This document concerns the pyridoxal phosphate homeostasis protein, from bacteria, and a nanobody directed against it.

Target sequence: MPSDYVDNYRKVLERIAIACQKSGRRPDEITIIGVTKGHSTEVLSKARALGLTDLGENRVQEANNKYKLKNDFFADNPLRLHMIGHLQSNKVKQAVQLFDTIDSIDSIETARLVNSRSRELGKTIRCLIQVNTSGEVQKSGVSPESTVDFVGQLLGLENINFCGLMTIGRLDGTESHIRACFSRLRELSTEVSKQLKIQTFDVLSMGMSDDFDIAIEEGATEVRLGTAIWGPREQ

Starting nanobody, with residues numbered sequentially from the first: QVQLQESGGGLVQPGGSLRLSCAASGFAFSRQAMRWYRQAPGEEREFVAFIRENGFDTNYADSVKGRFTISRDNGKNTLYLQMNSLKPEDTAVYFCVARILVLGESWGQGTQVTVSS

This is the structural model for those sequences.
């Protein structure tokens, strides 16, 4: 139904308000990233109607096909396009051209390439470090134990603004396991900021359609919502 | 309650400069994108400039690009608009605007800028 996304979004805002109330936070501290992977270009009209300023994609090519004309529509409400999926080295040039922020950095090599491609374009790009808080070795992200050192190696990169951490956490865990993943990311962010003396390193991108209320209670500043807003993917 | 208070308007000759300020309270200013709009007499309101919470990501209306600079100080909860090379067509009431997806859209009372020879 054409209006289902409006009702879904209203319910999302209600859940955010409840989670904020329970944790002594204000709803205006939360940024909603509308995840558009697997949806046609019609999702952009829906995002504009909702007033979303942040959208996210997992794959560079899909995002390139969908967003090539984004600047024509949004003078007073420019989109910030997030790369939230794993970024392959051979896609970095395209990614820096298209995305405003890369939320999935977990490799020194990729970070350095992002920096050099950003310099070529005369831009500074926002990046988050992805941390694997799940305890599952096969998952993407820097280990929690390596995170301070990893960020420390990147501080000299002049064309990247590293401003926080991202995690997926556990997708199928108990509530306590899910919560532990998010609290771990918050603790790591504090540890990174303190040890490396970074003044602004407070972005916590965590929480998705099934667990963003838990993530907010644990300190999320950005939540990544797809099905909670748009319903099932179209593909 | 969201409050936005603009200041710094006035009368200036063409080619001159002004700096507008907007004091913000009642919301998490450091987490929100901010905007300047303007409205000339008898005209619809017009977008002027946009800035994200990070202070780096900006956008401008074509009519002011290269002449106006939006900036912010998150420590002081203050938004700024530096206006250079002012023209008579820049004459308008200038508004500070917060568009907060959960709380809605809030406007300041406006500050008058008059550019006349």
């Amino acid at each position: 139904m054409p209006s289902d996304y409006v009702d879904n979004y209203r319910k999302v805002l209600e859940r955010i308000a409840i989670a904020c109330q329970k944790s002594g936070r204000r709803p205006d501290e939360i940024t909603i990233i509308g995840v558009t992977k697997g949806h046609s270009t019609e999702v952009l009209s829906k995002a504009r109607a909702l007033g979303l300023t942040d959208l996210g994609e997992n794959r560079v090519q899909e995002a390139n096909n969908k967003y090539k004309l984004k600047n024509d529509f949004f003078a007073d409400n420019p989109l910030r396009l997030h790369m939230i999926g794993h970024l392959q080295s051979n896609k970095v040039k395209q990614a820096v051209q298209l995305f405003d922020t890369i939320d999935s950095i977990d490799s020194i090599e990729t970070a350095r390439l992002v920096n050099s491609r950003s310099r070529e374009l005369g831009k500074t790009i926002r990046c988050l470090i992805q941390v694997n808080t799940s305890g599952e070795v096969q998952k993407s992200g820097v280990s929690p134990e390596s995170t301070v050192d990893f960020v420390g190696q990147l501080l000299g990169l002049e064309n990247i603004n590293f401003c926080g951490l991202m995690t997926i956490g556990r997708l199928d865990g108990t509530e306590s396991h899910i919560r532990a993943c998010f609290s771990r990311l918050r603790e790591l962010s504090t540890e990174v900021s303190k040890q490396l003396k970074i003044q602004t390193f407070d972005v916590l991108s965590m929480g998705m359609s099934d667990d963003f209320d838990i993530a907010i209670e644990e300190g999320a500043t950005e939540v990544r919502l797809g099905t909670a807003i748009w319903g099932p993917r179209e593909q | 309650q969201v409050q936005l208070q603009e200041s710094g308007g006035g009368l200036v000759q063409p080619g001159g400069s002004l700096r507008l300020s907007c004091a913000a309270s009642g919301f998490a200013f450091s987490r929100q994108a901010m905007r300047w709009y303007r409205q000339a007499p008898g005209e619809e309101r017009e977008f002027v400039a946009f800035i994200r919470e990070n202070g780096f990501d900006t956008n401008y209306a074509d009519s002011v690009k290269g002449r106006f600079t939006i900036s912010r100080d998150n420590g002081k909860n203050t938004l700024y608009l530096q206006m250079n090379s002012l023209k008579p067509e820049d004459t308008a009431v200038y508004f500070c605007v917060a568009r907060i997806l959960v709380l809605g859209e809030s406007w300041g009372q406006g500050t008058q800028v008059t550019v006349s020879s």

Every structure and every binding outcome described here comes from computer prediction; none was measured in a laboratory.

Trial 1: Gly55Pro

The parent sequence is the best design so far, which here is the starting nanobody. Its Gly55 lies in CDR2 and has no steady contact with the target. What happens if a swap to proline stiffens this spot?

Result: Predicted affinity is essentially unchanged, so the parent sequence keeps Gly55. Pro55 also finds no steady contact. Elsewhere, the binder's Leu101 now packs on target Leu13 and Ile32, and its Val102 on target Leu13, but these additions bring no predicted gain. The likely reason for the flat outcome is that position 55 does not take part in the interface.

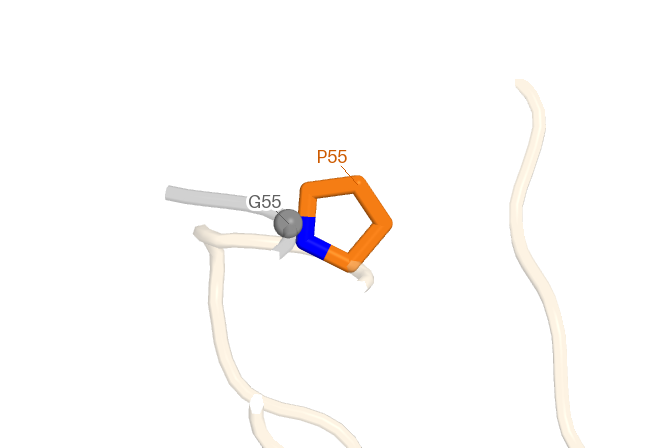
Close-up of Gly55Pro, with the old side chain in gray and the new one in orange; target residues would be blue, but none is close enough to be drawn. Here and below, any dashes link polar atoms that lie close in one sampled model; the description keeps to bonds found in a majority of the models.

Trial 2: Asp57Glu

Asp57, also in CDR2, only grazes target Arg80. Glutamate carries the same negative charge on a longer side chain. Does the extra length matter?

Result: Predicted affinity rises plainly, and Glu57 is carried forward into the parent sequence. The new side chain forms a salt bridge with target Arg80, and the binder's Arg99 gains a hydrogen bond to the backbone of target Asp76. A reasonable inference is that the longer acid reaches a basic partner that aspartate falls short of.

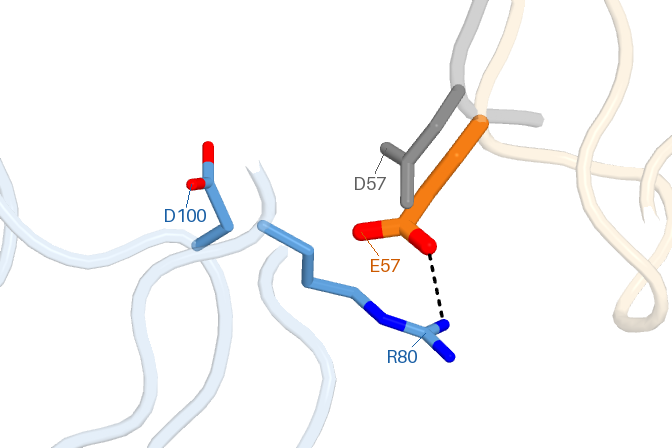
Close-up of Asp57Glu, with target residues Arg80 and Asp100.

Trial 3: Phe27Asn and Arg31Leu

Both positions are in CDR1. Phe27 touches target Arg26 and Asp28 only lightly. Arg31 does more, packing against target Glu29 and Thr221 and forming a salt bridge with target Asp202. One swap replaces an aromatic ring with a small polar group; the other replaces a positive charge with a greasy chain. How does the double mutant fare?

Result: It is expected to be a much weaker binder, and neither swap is kept. The model cannot place this mutant reliably on the target, so no new contacts can be read. Losing the positive charge beside acidic Glu29 and Asp202 probably hurts, but this pair alone cannot show how the blame divides.

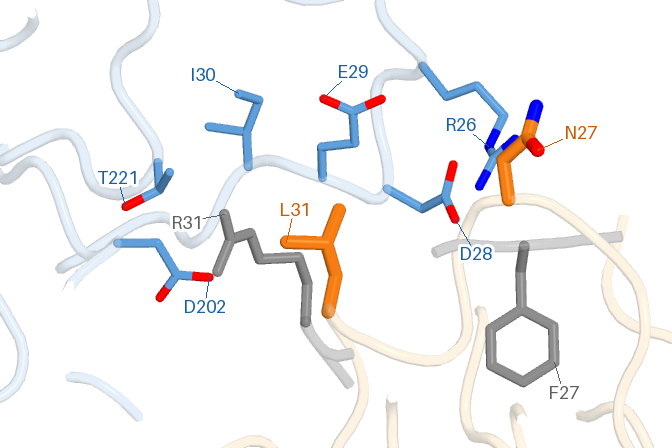
Close-up of Arg31Leu and Phe27Asn, the mutant laid onto the earlier design's pose, with target residues Arg26, Asp28, Glu29, Ile30, Asp202 and Thr221.

Trial 4: Phe50Trp and Arg52Met

In CDR2, Phe50 packs on target Pro78. Nearby Arg52 hydrogen-bonds to the backbone of target Pro78 and Leu79 and lies against target Arg80, despite the like charges. Can a larger aromatic and an uncharged, flexible chain do better together?

Result: Predicted affinity falls, and the parent sequence stands. Trp50 actually gains contacts: it hydrogen-bonds to the backbone of target Ala75 and Asn77 and packs on Asp76, Asn77 and Pro78. Met52 packs on target Pro78 and Arg80 but makes no hydrogen bond. Farther off, Arg31 loses its salt bridge with target Asp202, and Arg35 its hydrogen bond to the backbone of Asp76. These polar losses may outweigh the added packing, though the two swaps cannot be told apart.

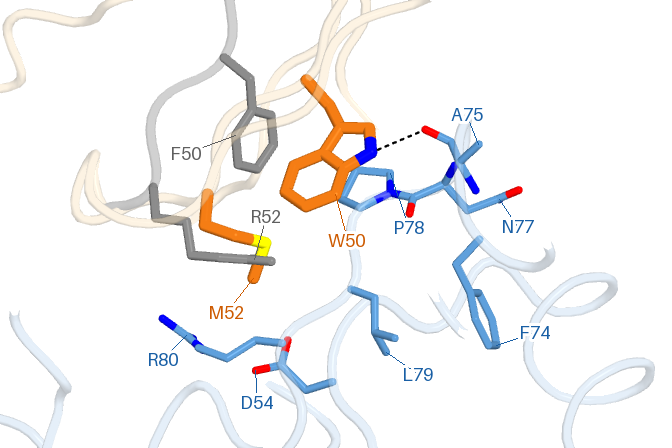
Close-up of Phe50Trp and Arg52Met, with target residues including Ala75, Asn77, Pro78, Leu79 and Arg80.

Trial 5: Arg35His

Arg35 of CDR1 forms two hydrogen bonds, one to the backbone of target Asp76 and one to target Asn77. Is histidine, shorter and less strongly charged, an adequate stand-in?

Result: The predicted loss of affinity is large, and Arg35 stays. His35 keeps the bond to target Asn77 but not the one to Asp76. The neighborhood loosens too: Tyr37 no longer packs on target Asp76, Phe47 no longer packs on Ala75, and Arg99 loses its hydrogen bond to the backbone of Asp76. The shorter side chain probably cannot serve both partners at once.

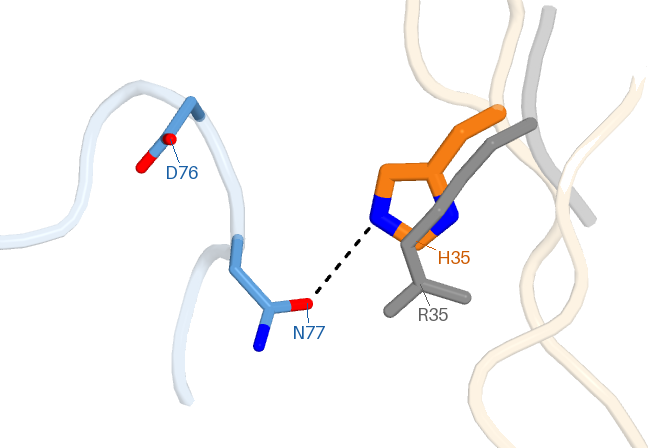
Close-up of Arg35His, with target residues Asp76 and Asn77.

Trial 6: Arg31Val and Asn59Thr

Arg31 returns, with the same packing on target Glu29 and Thr221 and the same salt bridge with Asp202. Its companion, Asn59 in CDR2, hydrogen-bonds to the backbone of target Ala75. What follows when valine and threonine replace them?

Result: This mutant is expected to bind far more weakly, and both swaps are dropped. Again the model offers no dependable placement, so the new side chains have no contacts to report. Valine cannot supply the charge that arginine offers to Asp202, a plausible cause, but the part played by Asn59 remains unknown.

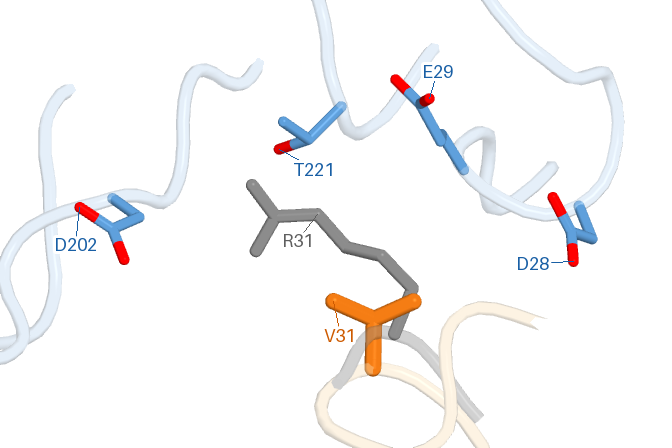
Close-up of Arg31Val, with target residues Asp28, Glu29, Asp202 and Thr221.

Trial 7: Arg31Glu

Now Arg31 changes alone, from a positive side chain to a negative one. Its partners are still target Glu29, Thr221 and Asp202. What does reversing the charge do?

Result: Predicted affinity drops sharply, and arginine remains. The mutant has no trustworthy pose. With no second swap to share the blame, the fall belongs to position 31, and the likely reason is repulsion between Glu31 and the target's own acids, Glu29 and Asp202.

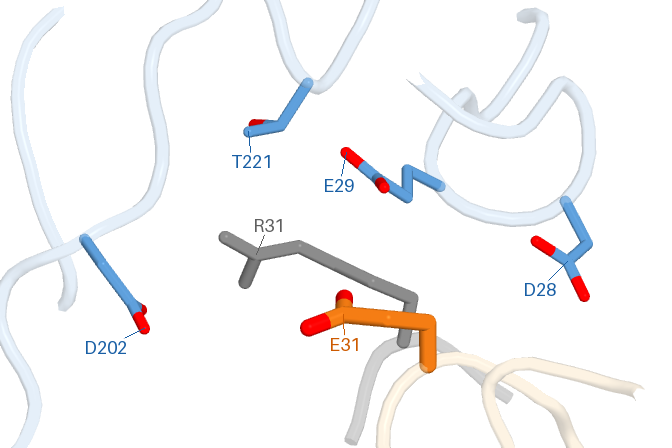
Close-up of Arg31Glu, with target residues Asp28, Glu29, Asp202 and Thr221.

Trial 8: Arg31Lys and Arg52Lys

Lysine keeps the positive charge but lacks arginine's broad, flat head group. Arg31 meets target Glu29, Thr221 and Asp202; Arg52 hydrogen-bonds to the backbone of Pro78 and Leu79 and packs on Arg80. Is charge enough at both sites?

Result: Apparently not, since the double mutant is expected to be a far weaker binder, and both arginines stay. No confident placement emerges here either. Arginine can form more hydrogen bonds than lysine, which may be what is missed, but the pair does not reveal which site matters more.

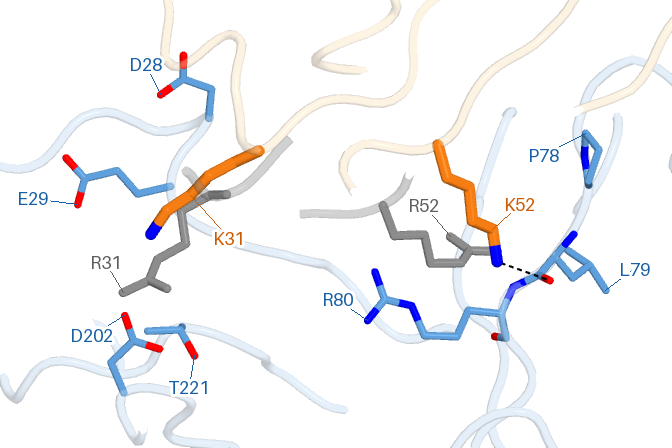
Close-up of Arg52Lys and Arg31Lys, with target residues including Glu29, Pro78, Leu79, Arg80, Asp202 and Thr221.

Trial 9: Phe56Asp and Leu101Ser

Phe56 of CDR2 packs on target Thr124, Arg126 and Asn161. Leu101 of CDR3 lightly touches target Tyr9, Leu50 and Gly51. Both swaps replace a greasy side chain with a small polar one. Which way does the prediction move?

Result: Predicted affinity falls, and neither swap is adopted. Asp56 keeps only a faint touch on target Thr124. Ser101 packs on target Thr31 and hydrogen-bonds to the backbone of Ile32, while Arg52 gains a salt bridge with target Asp100. Against that, Ala28 and Arg31 lose their packing on target Glu29. Loss of the broad aromatic surface at 56 is a likely contributor, though the swaps were made together.

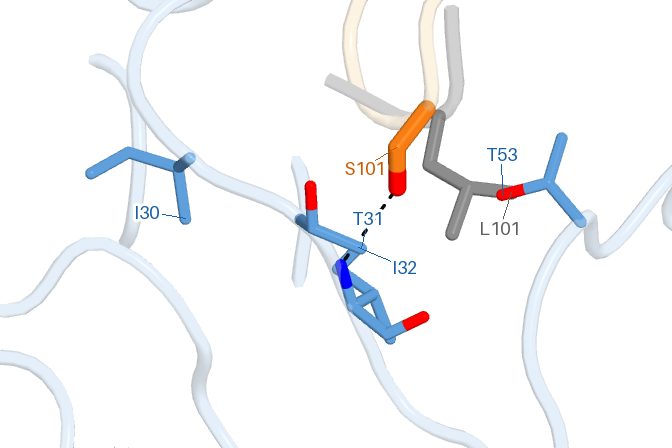
Close-up of Leu101Ser, the old binder laid onto the new pose, with target residues Ile30, Thr31, Ile32 and Thr53.

Trial 10: Ala28Thr and Val102Phe

In CDR1, the backbone of Ala28 hydrogen-bonds to target Asp28, and its small side chain packs on Asp28 and Glu29. In CDR3, Val102 packs on target Pro27. What do a hydroxyl group at one site and an aromatic ring at the other bring?

Result: This mutant is expected to be a stronger binder, by a plain margin, and both swaps join Glu57 in the parent sequence. Thr28 keeps the backbone bond and adds a side-chain hydrogen bond to target Asp28. Phe102 reaches a wider greasy patch, packing on target Leu13, Ile16, Ala17 and Pro27. Both changes suit their surroundings, but the gain cannot be divided between them.

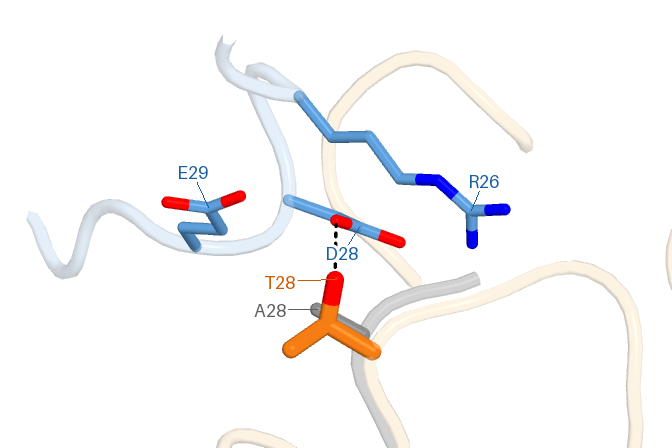
Close-up of Ala28Thr, with target residues Arg26, Asp28 and Glu29.

Trial 11: Arg52Asn

Arg52 now changes by itself. In the parent sequence it hydrogen-bonds to the backbone of target Pro78 and packs on Arg80. Can a short, neutral, polar side chain replace it?

Result: A large fall in predicted affinity follows, and Arg52 is retained. Asn52 merely brushes target Arg80, and Glu57 loses its salt bridge with that same residue. Leu101 gains packing on target Leu13, without rescuing the mutant. Asparagine is probably too short to hold what arginine holds.

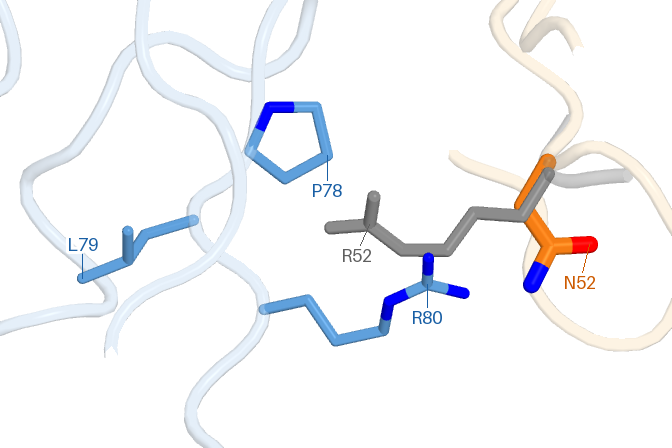
Close-up of Arg52Asn, with target residues Pro78, Leu79 and Arg80.

Trial 12: Phe102Gly

Phe102 packs on target Leu13, Ile16, Ala17 and Pro27. Glycine removes the side chain altogether. How much does the ring contribute?

Result: The mutant is predicted to bind less well, and Phe102 remains. Gly102 makes no steady contact. Leu101 moves onto target Leu13, Ile30 and Ile32, but this does not make up the difference. The simplest inference is that the greasy patch needs a sizable nonpolar side chain at 102.

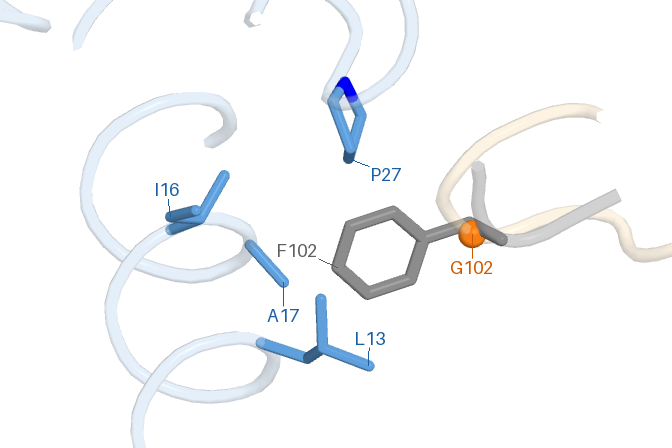
Close-up of Phe102Gly, with target residues Leu13, Ile16, Ala17 and Pro27.

Trial 13: Gly26Trp and Thr28His

Gly26 of CDR1 lightly touches target Arg26. Thr28 makes its backbone and side-chain hydrogen bonds to target Asp28 and packs on Glu29. Do two larger, ring-bearing side chains improve this edge?

Result: Predicted affinity falls, and the parent sequence is unchanged. Trp26 touches target Arg26 no more firmly than glycine does. His28 packs on target Arg26, Asp28 and Glu29, keeps the backbone bond to Asp28, and trades the side-chain bond there for one to Glu29. Leu101 also gains packing on target Leu13 and Ile32. The contacts do not explain the fall.

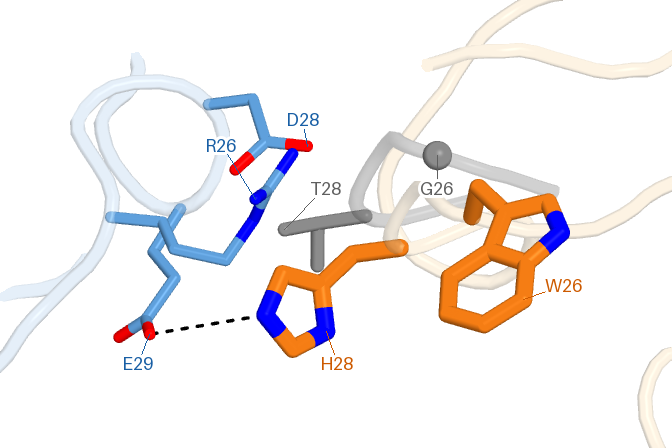
Close-up of Thr28His and Gly26Trp, with target residues Arg26, Asp28 and Glu29.

Trial 14: Phe50Arg

Phe50 packs on target Pro78. Arginine is long enough to stay in touch but brings a charge. Is contact with the proline all that counts?

Result: It seems not, because this is expected to be a weaker binder, and Phe50 stays. Arg50 still packs on target Pro78, and Arg52 gains a hydrogen bond to the backbone of target Thr53 and a salt bridge with Asp54. Yet Arg35 loses its bond to the backbone of target Asp76, and Tyr37 loses both its hydrogen bond and its packing there. Those losses around Asp76 probably outweigh the gains.

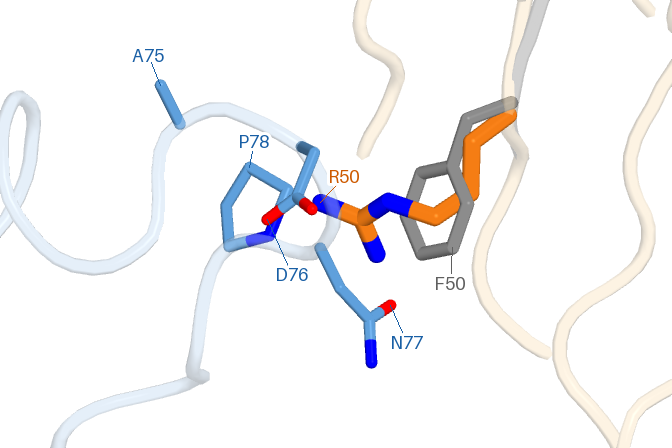
Close-up of Phe50Arg, with target residues Ala75, Asp76, Asn77 and Pro78.

Trial 15: Leu103Gln

Leu103, in CDR3, makes slight contact with target Asp28. Glutamine is similar in size but polar. Does the difference register?

Result: Predicted affinity barely moves, and Leu103 is kept. Gln103 touches target Asp28 just as lightly, and Leu101 picks up packing on target Leu13. With so little contact before or after, a small effect is unsurprising.

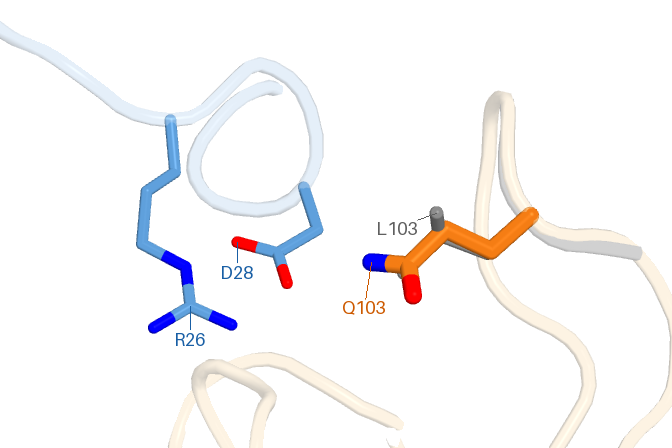
Close-up of Leu103Gln, with target residues Arg26 and Asp28.

The final design

The overall best design is the starting nanobody with Ala28Thr, Asp57Glu and Val102Phe. Its predicted affinity is far higher than that of the start.

Final sequence: QVQLQESGGGLVQPGGSLRLSCAASGFTFSRQAMRWYRQAPGEEREFVAFIRENGFETNYADSVKGRFTISRDNGKNTLYLQMNSLKPEDTAVYFCVARILFLGESWGQGTQVTVSS

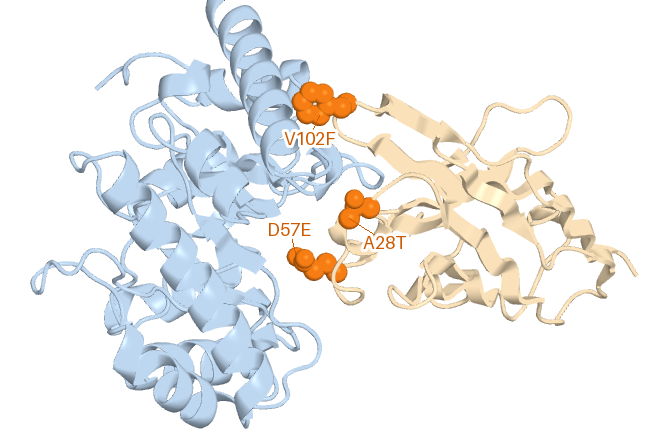
The whole final complex, with the target in pale blue, the binder in pale orange, and the side chains that differ from the start as orange spheres.

What this target wants from a binder

The predictions favor arginine at three binder positions. At 31 it faces target Glu29, and reversing its charge alone is costly; valine, leucine and lysine also fail there, though always beside a second swap. At 35 it bonds to target Asp76 and Asn77, and histidine is a poor substitute. At 52 it serves the backbone of target Pro78 and packs on Arg80; asparagine alone fails badly, and methionine and lysine fare no better in double mutants.

Near target Arg80, the predictions favor an acid long enough to reach it, which means glutamate rather than aspartate at 57. At 102 they favor a large nonpolar side chain over the patch formed by target Leu13, Ile16, Ala17 and Pro27, and leaving that spot empty is best avoided. At 50, phenylalanine against target Pro78 is preferred to arginine; tryptophan was tried only alongside Met52, so it remains unsettled.

Other lessons are softer. Threonine at 28 suits target Asp28, but it arrived together with Phe102. Phe56 and Asn59 make sensible contacts, yet neither was tested alone. Positions 55 and 103 tolerate the one change tried at each. Finally, more contacts do not guarantee a better design: Leu101 gains packing on target Leu13 in several mutants, and none of them is predicted to improve on its parent.